# Changing a minibinder against an MmcB-like protein

The target is DNA repair protein MmcB-like protein, possibly one domain of it.

Target sequence: MKTNLTKEIEKSIILTSKATGPGVYGCLEVTLGEGYGHERVDYMTMDCKGFFRCYEIKTSKSDFKSKAKKSFVGDFNYFVFDAKTYEQVKTEIDMKYYGVGIYIYNGKECVLVKKPIKKNLHLYDKTELMYCMVRSLSRYTLNILKEK

Starting binder: GDDDDDTEEDMAEAEAYVKLLNRLGMLEASGKSEEEIKRLYRRMKRADREAGDDDDDDGKSEAEKELWRPPLNFAARFFGQHAKILSSAANNN

In silico complex, binder last:
């Protein structure tokens, strides 16, 4: 079950990524690979130029340090922290996560404080990611229609 | 100019990409033959070698743009069906 803070950050990063506007397509909880037991990206976008962005949302130090895999498979990859969590973990990020960008949620919006290094994904990888987004959106849509 | 036939690696990659499109159900919707897709893939690889690492999307080759159409056509068809479902649910909720 997601916390209220996590939901706030999700809404904020969706707006910051411009996925509510034209040319950007976002999906929460995108399952990679074959779907079962595989890694999941907390929030992924694809734009009309074919760039994929992956976001990993962390709202506590234990969440950041958990053994759950962090799936930084996009052209651009980011952590999204609340300010408290970032202060608790910032010295570890540079040691373990080269090239990953950092957004900080300040209670109102997500602010970019470190730019990611672009990965140049091959068309093969992008095609697989687009498929994973479609599959995850399909599951989400059908769950909504089932009337939770 | 005159890398007209590509490395064995480029040929193998083009074959793998066609297999991927087929596995994901994107090949038949594309309107392109397997051979055309392989040719475009090899052209993209040649163009990428000539251009280097250009982050500007305006630098993408025409071959890459054409190769992106099959997955986009698949997604557009899929999302068109979903948009119909979502529009019905949103309008009546």
């Amino acid at each position: 079950m997601k916390t209220n803070l996590t939901k706030e950050i999700e809404k904020s990063i969706i707006l910051t990524s411009k996925a509510t506007g034209p040319g950007v397509y976002g999906c929460l909880e995108v399952t990679l690979g074959e779907g079962y037991g595989h890694e999941r990206v907390d929030y992924m976008t694809m734009d009309c130029k074919g760039f994929f962005r992956c976001y990993e949302i962390k709202t506590s130090k234990s969440d950041f340090k958990s053994k759950a895999k962090k799936s930084f498979v996009g052209d651009f990859n980011y952590f999204v922290f609340d300010a408290k969590t970032y202060e608790q973990v910032k010295t570890e990020i540079d040691m373990k996560y080269y090239g990953v960008g950092i957004y900080i949620y300040n209670g109102k919006e997500c602010v970019l404080v470190k730019k990611p290094i672009k990965k140049n994904l091959h068309l093969y990888d992008k095609t697989e990611l687009m498929y994973c987004m479609v599959r995850s959106l399909s599951r989400y849509t059908l769950n909504i229609l089932k009337e939770k | 100019g005159d890398d007209d036939d590509d490395t064995e690696e480029d040929m193998a990659e083009a074959e793998a990409y066609v297999k991927l499109l087929n596995r994901l159900g994107m090949l038949e919707a594309s309107g392109k033959s397997e051979e055309e897709i392989k040719r475009l893939y090899r052209r993209m690889k040649r163009a990428d070698r000539e251009a280097g690492d250009d982050d500007d999307d305006d630098g993408k080759s025409e071959a890459e743009k054409e190769l992106w159409r099959p997955p986009l056509n698949f997604a557009a068809r899929f999302f068109g069906q979903h948009a119909k479902i979502l529009s019905s649910a949103a309008n009546n909720n």

All structures and outcomes here come from prediction, not experiment.

## Round 1: L24Y + L72I

Problem: How do these changes in binder helices 1 and 4 affect the starting design?

Solution: Predicted binding is about the same, and neither is kept. Y24 preserves leucine's contact with target Y131 and adds target E128, but binder R23 loses its salt bridge to E128, perhaps offsetting the gain. I72, like leucine, only grazes target M130.

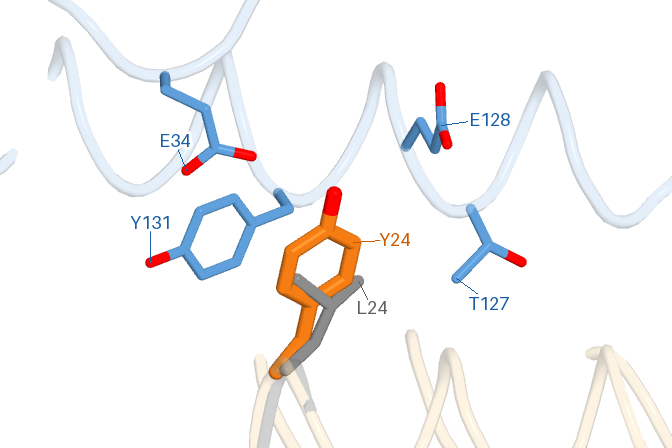
L24Y near target E34, T127, E128 and Y131, with the old side chain gray, the new orange and the target's residues blue. These views use one predicted model apiece and draw its polar contacts as dashes; the text counts only contacts that most of the models share.

## Round 2: A16M + A75S

Problem: What follows from replacing these alanines in helices 1 and 4?

Solution: The calculation strongly disfavors the pair, so the start stands. A16 brushes target Y124 and A75 rests against target M130; the variant cannot be placed reliably. Methionine may crowd the first site, or polar serine may suit the greasy second one poorly.

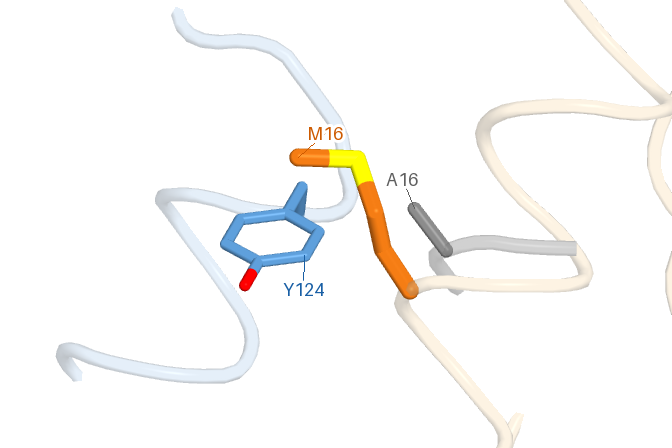
A16M beside target Y124, with the variant overlaid on the earlier pose.

## Round 3: L67I + A89G

Problem: How does helix 4 respond to these changes?

Solution: They are predicted to weaken binding and are dropped. L67 lies against target L123 and A89 skims target L145, but the variant's position is uncertain. Both replacements favor helices less, which could unsettle this one.

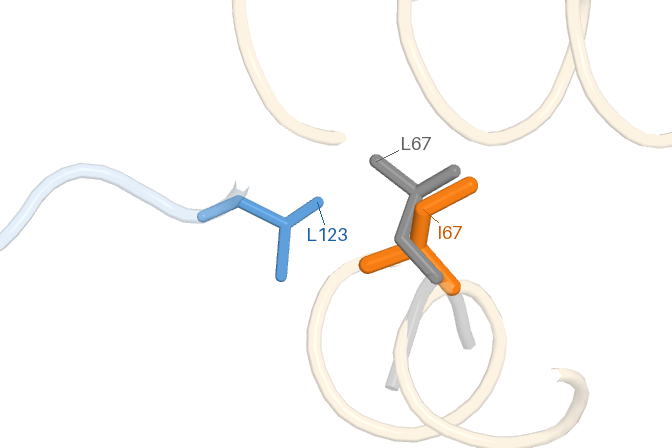
L67I beside target L123.

## Round 4: E13A + P71L

Problem: What do alanine in helix 1 and leucine in helix 4 bring?

Solution: The variant is predicted to bind far better and becomes the best design so far. Position 13 has no consistent target contact either way, and L71 meets target M130 as proline did. Elsewhere, binder M26 gains target M130, binder Y41 gains target L123, and binder L72 gains target M46. Removing proline may let helix 4 seat better, though E13A could contribute too.

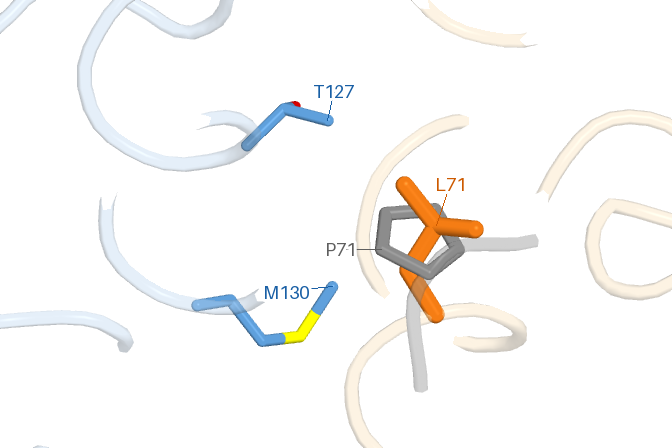
P71L near target T127 and M130.

## Round 5: L71R + A89Q

Problem: How does the round 4 design fare with these polar residues in helix 4?

Solution: It is far inferior by the score, and both changes are discarded. No dependable pose emerges. Arginine puts a charge where leucine meets nonpolar target M130, a likelier problem than glutamine at the fringe by target L145.

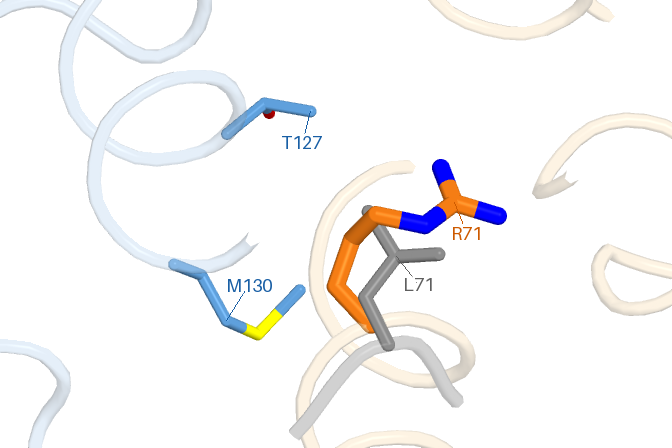
L71R near target T127 and M130.

## Round 6: Y17F + N73S

Problem: What is the effect of this pair in helices 1 and 4?

Solution: Predicted binding weakens, so neither stays. F17 still touches target L123, Y124 and T127, but lacks the hydroxyl for tyrosine's hydrogen bond to T127. Binder M26 also loses target Y131. Position 73 has no regular target partner, making the hydroxyl the likelier cause.

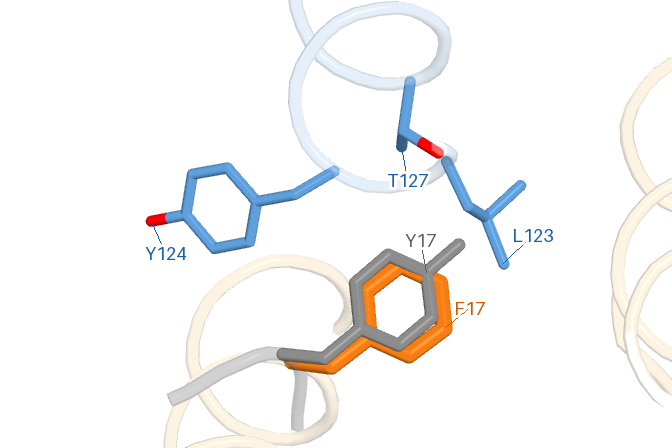
Y17F among target L123, Y124 and T127.

## Round 7: A16G + L24Y

Problem: What happens when helix 1 takes both changes?

Solution: The score is essentially level, and the round 4 design remains. G16 grazes target Y124 as alanine did. Y24 again adds target E128 to its Y131 contact without evident benefit.

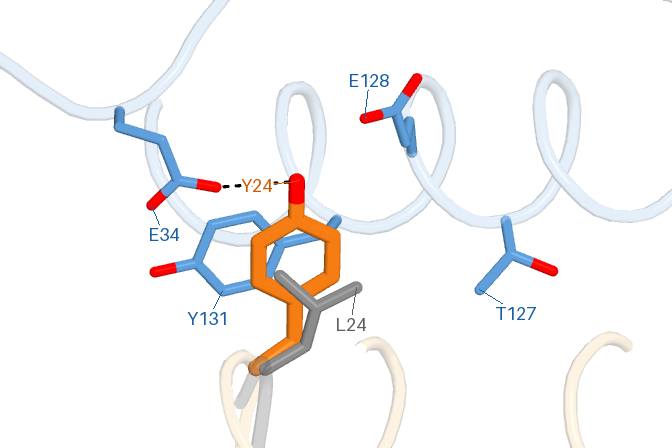
L24Y near target E34, T127, E128 and Y131.

## Round 8: D48Q + A76G

Problem: Do these changes in helices 3 and 4 matter?

Solution: The calculation is indifferent, and they are left behind. Q48 gives up aspartate's faint contact with target H122, while G76 touches target Y25 more lightly than alanine. Neither original contact appears essential.

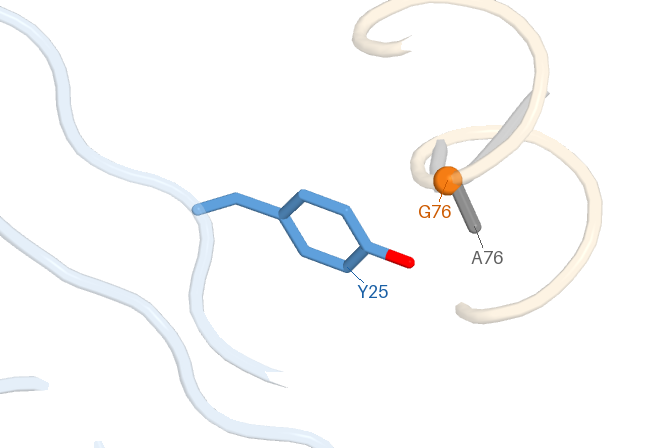
A76G beside target Y25.

## Round 9: M26R + H82W

Problem: How do these replacements in helices 2 and 4 compare with the best design so far?

Solution: They are heavily disfavored by the calculation and rejected. M26 lies against target M130 and Y131, and H82 against target L137 and T141. The variant has no trustworthy placement; charge at the first site or bulk at the second could explain it.

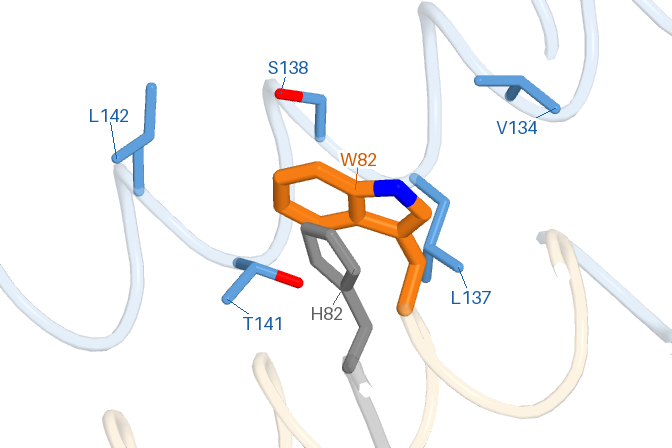
H82W near target V134, L137, S138, T141 and L142, with the variant overlaid on the earlier pose.

## Round 10: L20W + Y41M

Problem: What comes of adding a ring to helix 1 and removing one from helix 3?

Solution: Much weaker binding is predicted, and the pair is dropped. L20 nestles against target Y124, T127 and E128, while Y41 covers target L123. Tryptophan may not fit, or methionine may cover less well, but the variant's pose is too uncertain to tell.

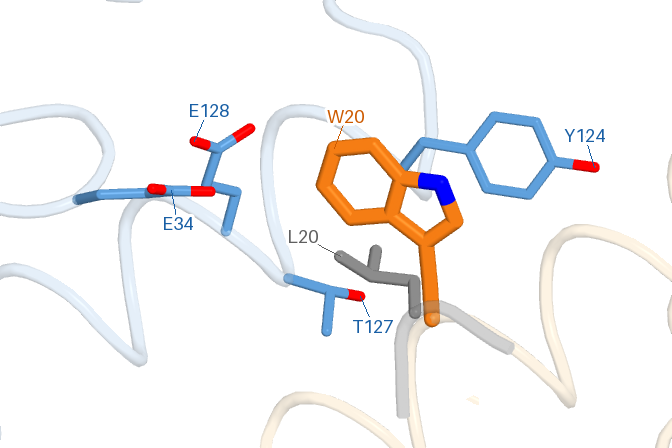
L20W near target E34, Y124, T127 and E128.

## Round 11: Y17M + K60Q

Problem: How does this helix 1 change fare alongside a loop change?

Solution: The variant is far inferior by the score and is set aside. It has no reliable pose. Q60 removes a positive charge near target K126, which should ease repulsion. Suspicion therefore falls on M17, which lacks both the ring that meets target L123 and Y124 and the hydroxyl that bonds to target T127.

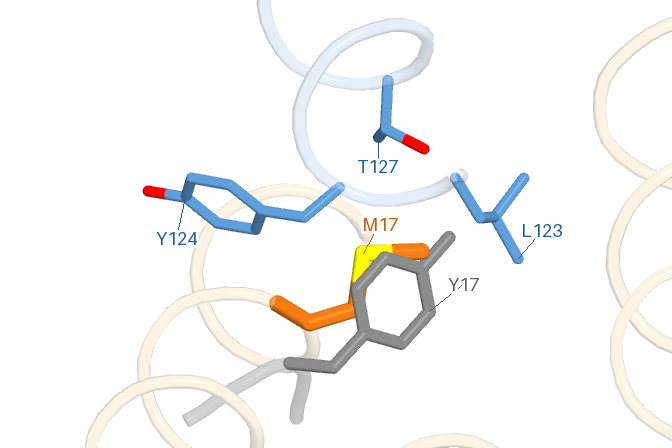
Y17M near target L123, Y124 and T127.

## Round 12: A16F + L71Y

Problem: What do aromatic residues do at these sites in helices 1 and 4?

Solution: They are predicted to weaken binding sharply and are not kept. The variant's placement is unresolved. Either ring might crowd its neighbor, target Y124 for position 16 or target M130 for position 71. Both enlargements of A16 accompany large losses, though neither is tested alone.

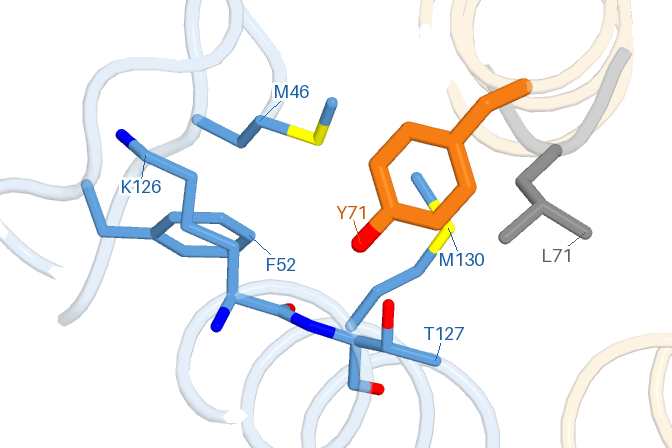
L71Y near target M46, F52, K126, T127 and M130.

## Round 13: D55H + L67V

Problem: What results from histidine in a loop and valine in helix 4?

Solution: The binder is predicted to bind worse, so the round 4 design stays. H55 loses aspartate's hydrogen bond to target N120. V67 keeps target L123, which binder E64 now touches too. The lost bond may be responsible, or valine may, like isoleucine, suit the helix poorly.

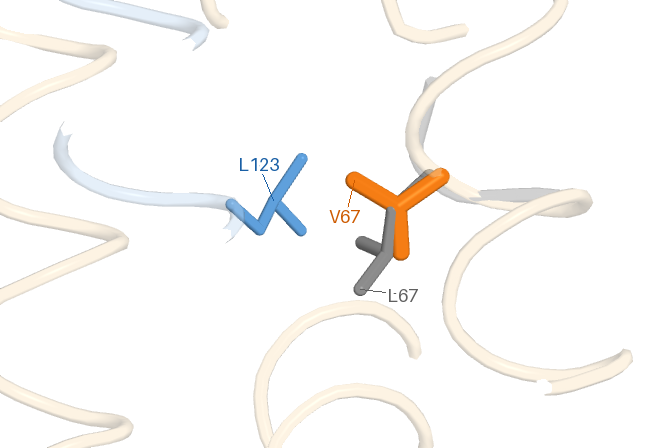
L67V beside target L123.

## Round 14: M44P + F79I

Problem: How do these changes in helices 3 and 4 turn out?

Solution: The calculation strongly disfavors them, and neither is retained. M44 touches target L123, and F79 spans target Y25, M133 and L137. The variant finds no convincing pose. Proline may disrupt helix 3, and isoleucine may underfill the ring's site.

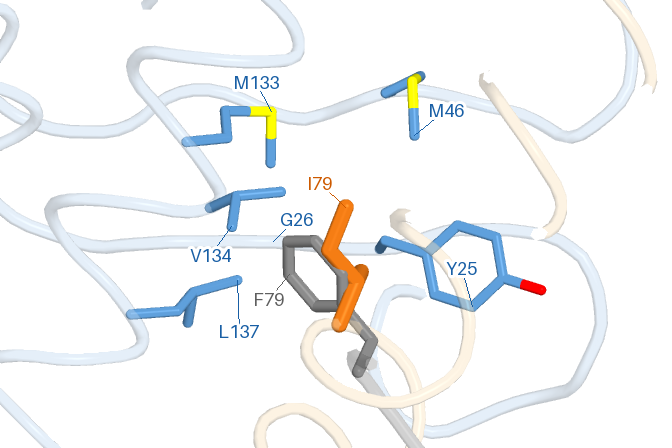
F79I near target Y25, G26, M46, M133, V134 and L137.

## Round 15: A76R + F78Q

Problem: What do these polar side chains do in helix 4?

Solution: They are predicted to strengthen binding, and this becomes the best design so far. R76 keeps alanine's contact with target Y25 and adds a hydrogen bond to it. Q78 retains target V134 but gives up phenylalanine's contacts with target L137 and S138, and binder L71 leaves target M130. The new bond may outweigh these losses, but neither change is isolated.

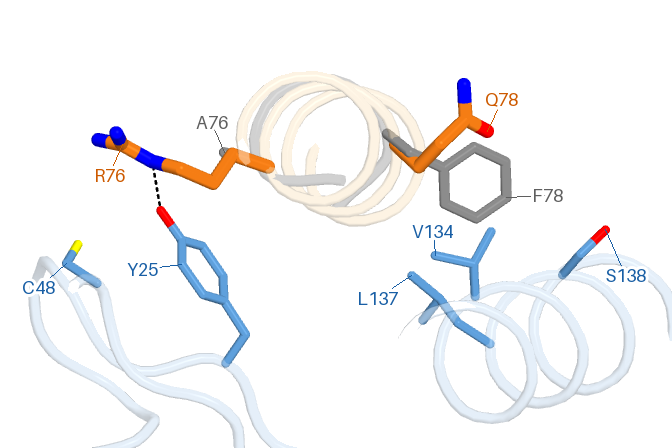
F78Q and A76R near target Y25, C48, V134, L137 and S138.

## Round 16: D53P + K84A

Problem: How does the round 15 design respond to these changes in a loop and helix 4?

Solution: Predicted binding holds steady, and they are not adopted. Neither position consistently reaches the target, before or after. Binder W68 gains target M46 to no clear effect.

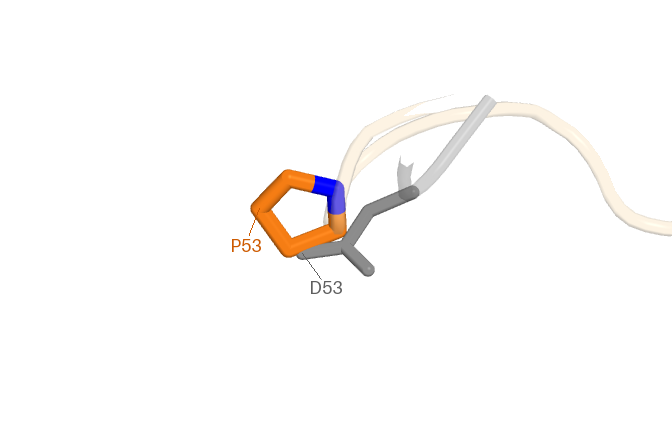
D53P, with no target residue close enough to draw.

## Round 17: L24F + D48E

Problem: What follows from larger residues in helices 1 and 3?

Solution: The score is about even, leaving the round 15 design in place. F24 adds target E128 to leucine's Y131 contact, E48 forms a new hydrogen bond to target H122, and binder L71 regains target M130. Extra contacts do not guarantee a better prediction.

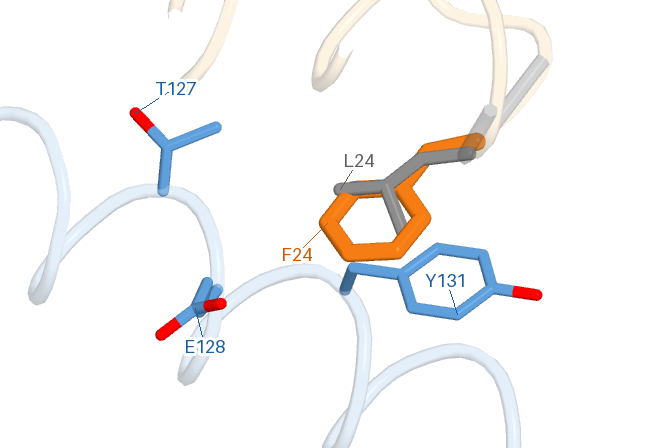
L24F near target T127, E128 and Y131.

## Round 18: N22K + L24F

Problem: Does this pair in helix 1 shift the prediction?

Solution: The calculation has no real preference, so neither is carried forward. Position 22 stays without a lasting target contact. F24 touches target E128 as well as Y131, again suggesting that a ring is tolerated but unnecessary.

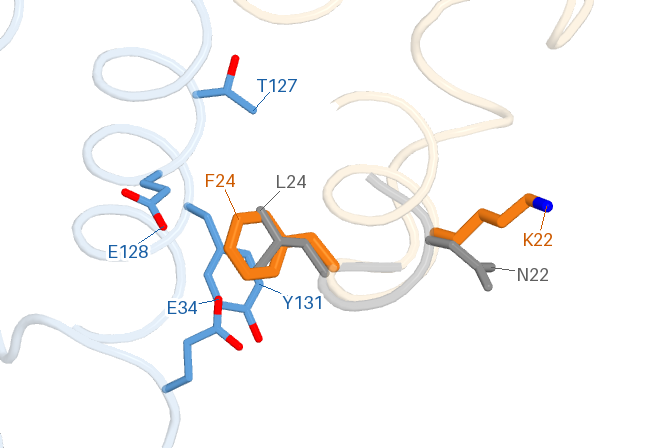
L24F and N22K, with target E34, T127, E128 and Y131.

## What the target wants

The best design overall comes from round 15 and carries E13A + P71L + A76R + F78Q. It is predicted to bind far better than the start, with a confidently modelled interface.

Final binder: GDDDDDTEEDMAAAEAYVKLLNRLGMLEASGKSEEEIKRLYRRMKRADREAGDDDDDDGKSEAEKELWRPLLNFARRQFGQHAKILSSAANNN

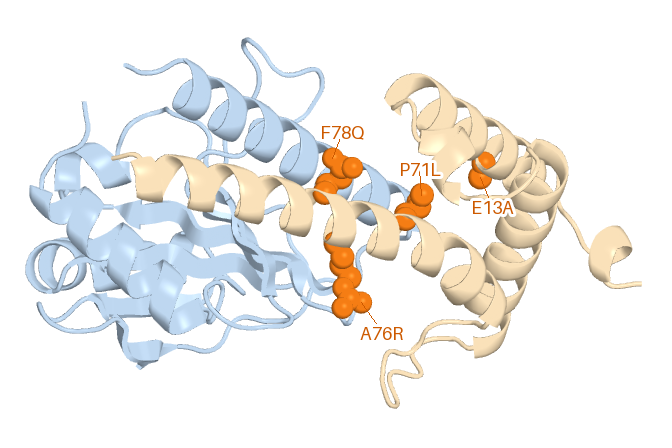
The final complex, with the target pale blue, the binder pale orange and side chains differing from the start as orange spheres.

The predictions favor largely nonpolar coverage of the target's helical surface from L123 to L145. Binder Y41, M44, L67 and W68 surround target L123. Binder L20 and L71 meet target T127, M26 and A75 meet target M130, F79 bridges target Y25, M133 and L137, and I85 and L86 cover the far end around target T141.

Within that surface, they favor tyrosine at binder position 17, hydrogen-bonded to target T127, and arginine at 76, bonded to target Y25, alongside glutamine at 78. Binder H82 adds a hydrogen bond to target T141. Position 24 accepts leucine or an aromatic ring.

Since the changes all come in pairs, the cautions are inferences. The predictions disfavor bulk at binder positions 16, 20 and 82, arginine at 26 or 71, proline or tyrosine at 71, proline at 44, isoleucine or valine at 67, and loss of the ring at 17 or 79.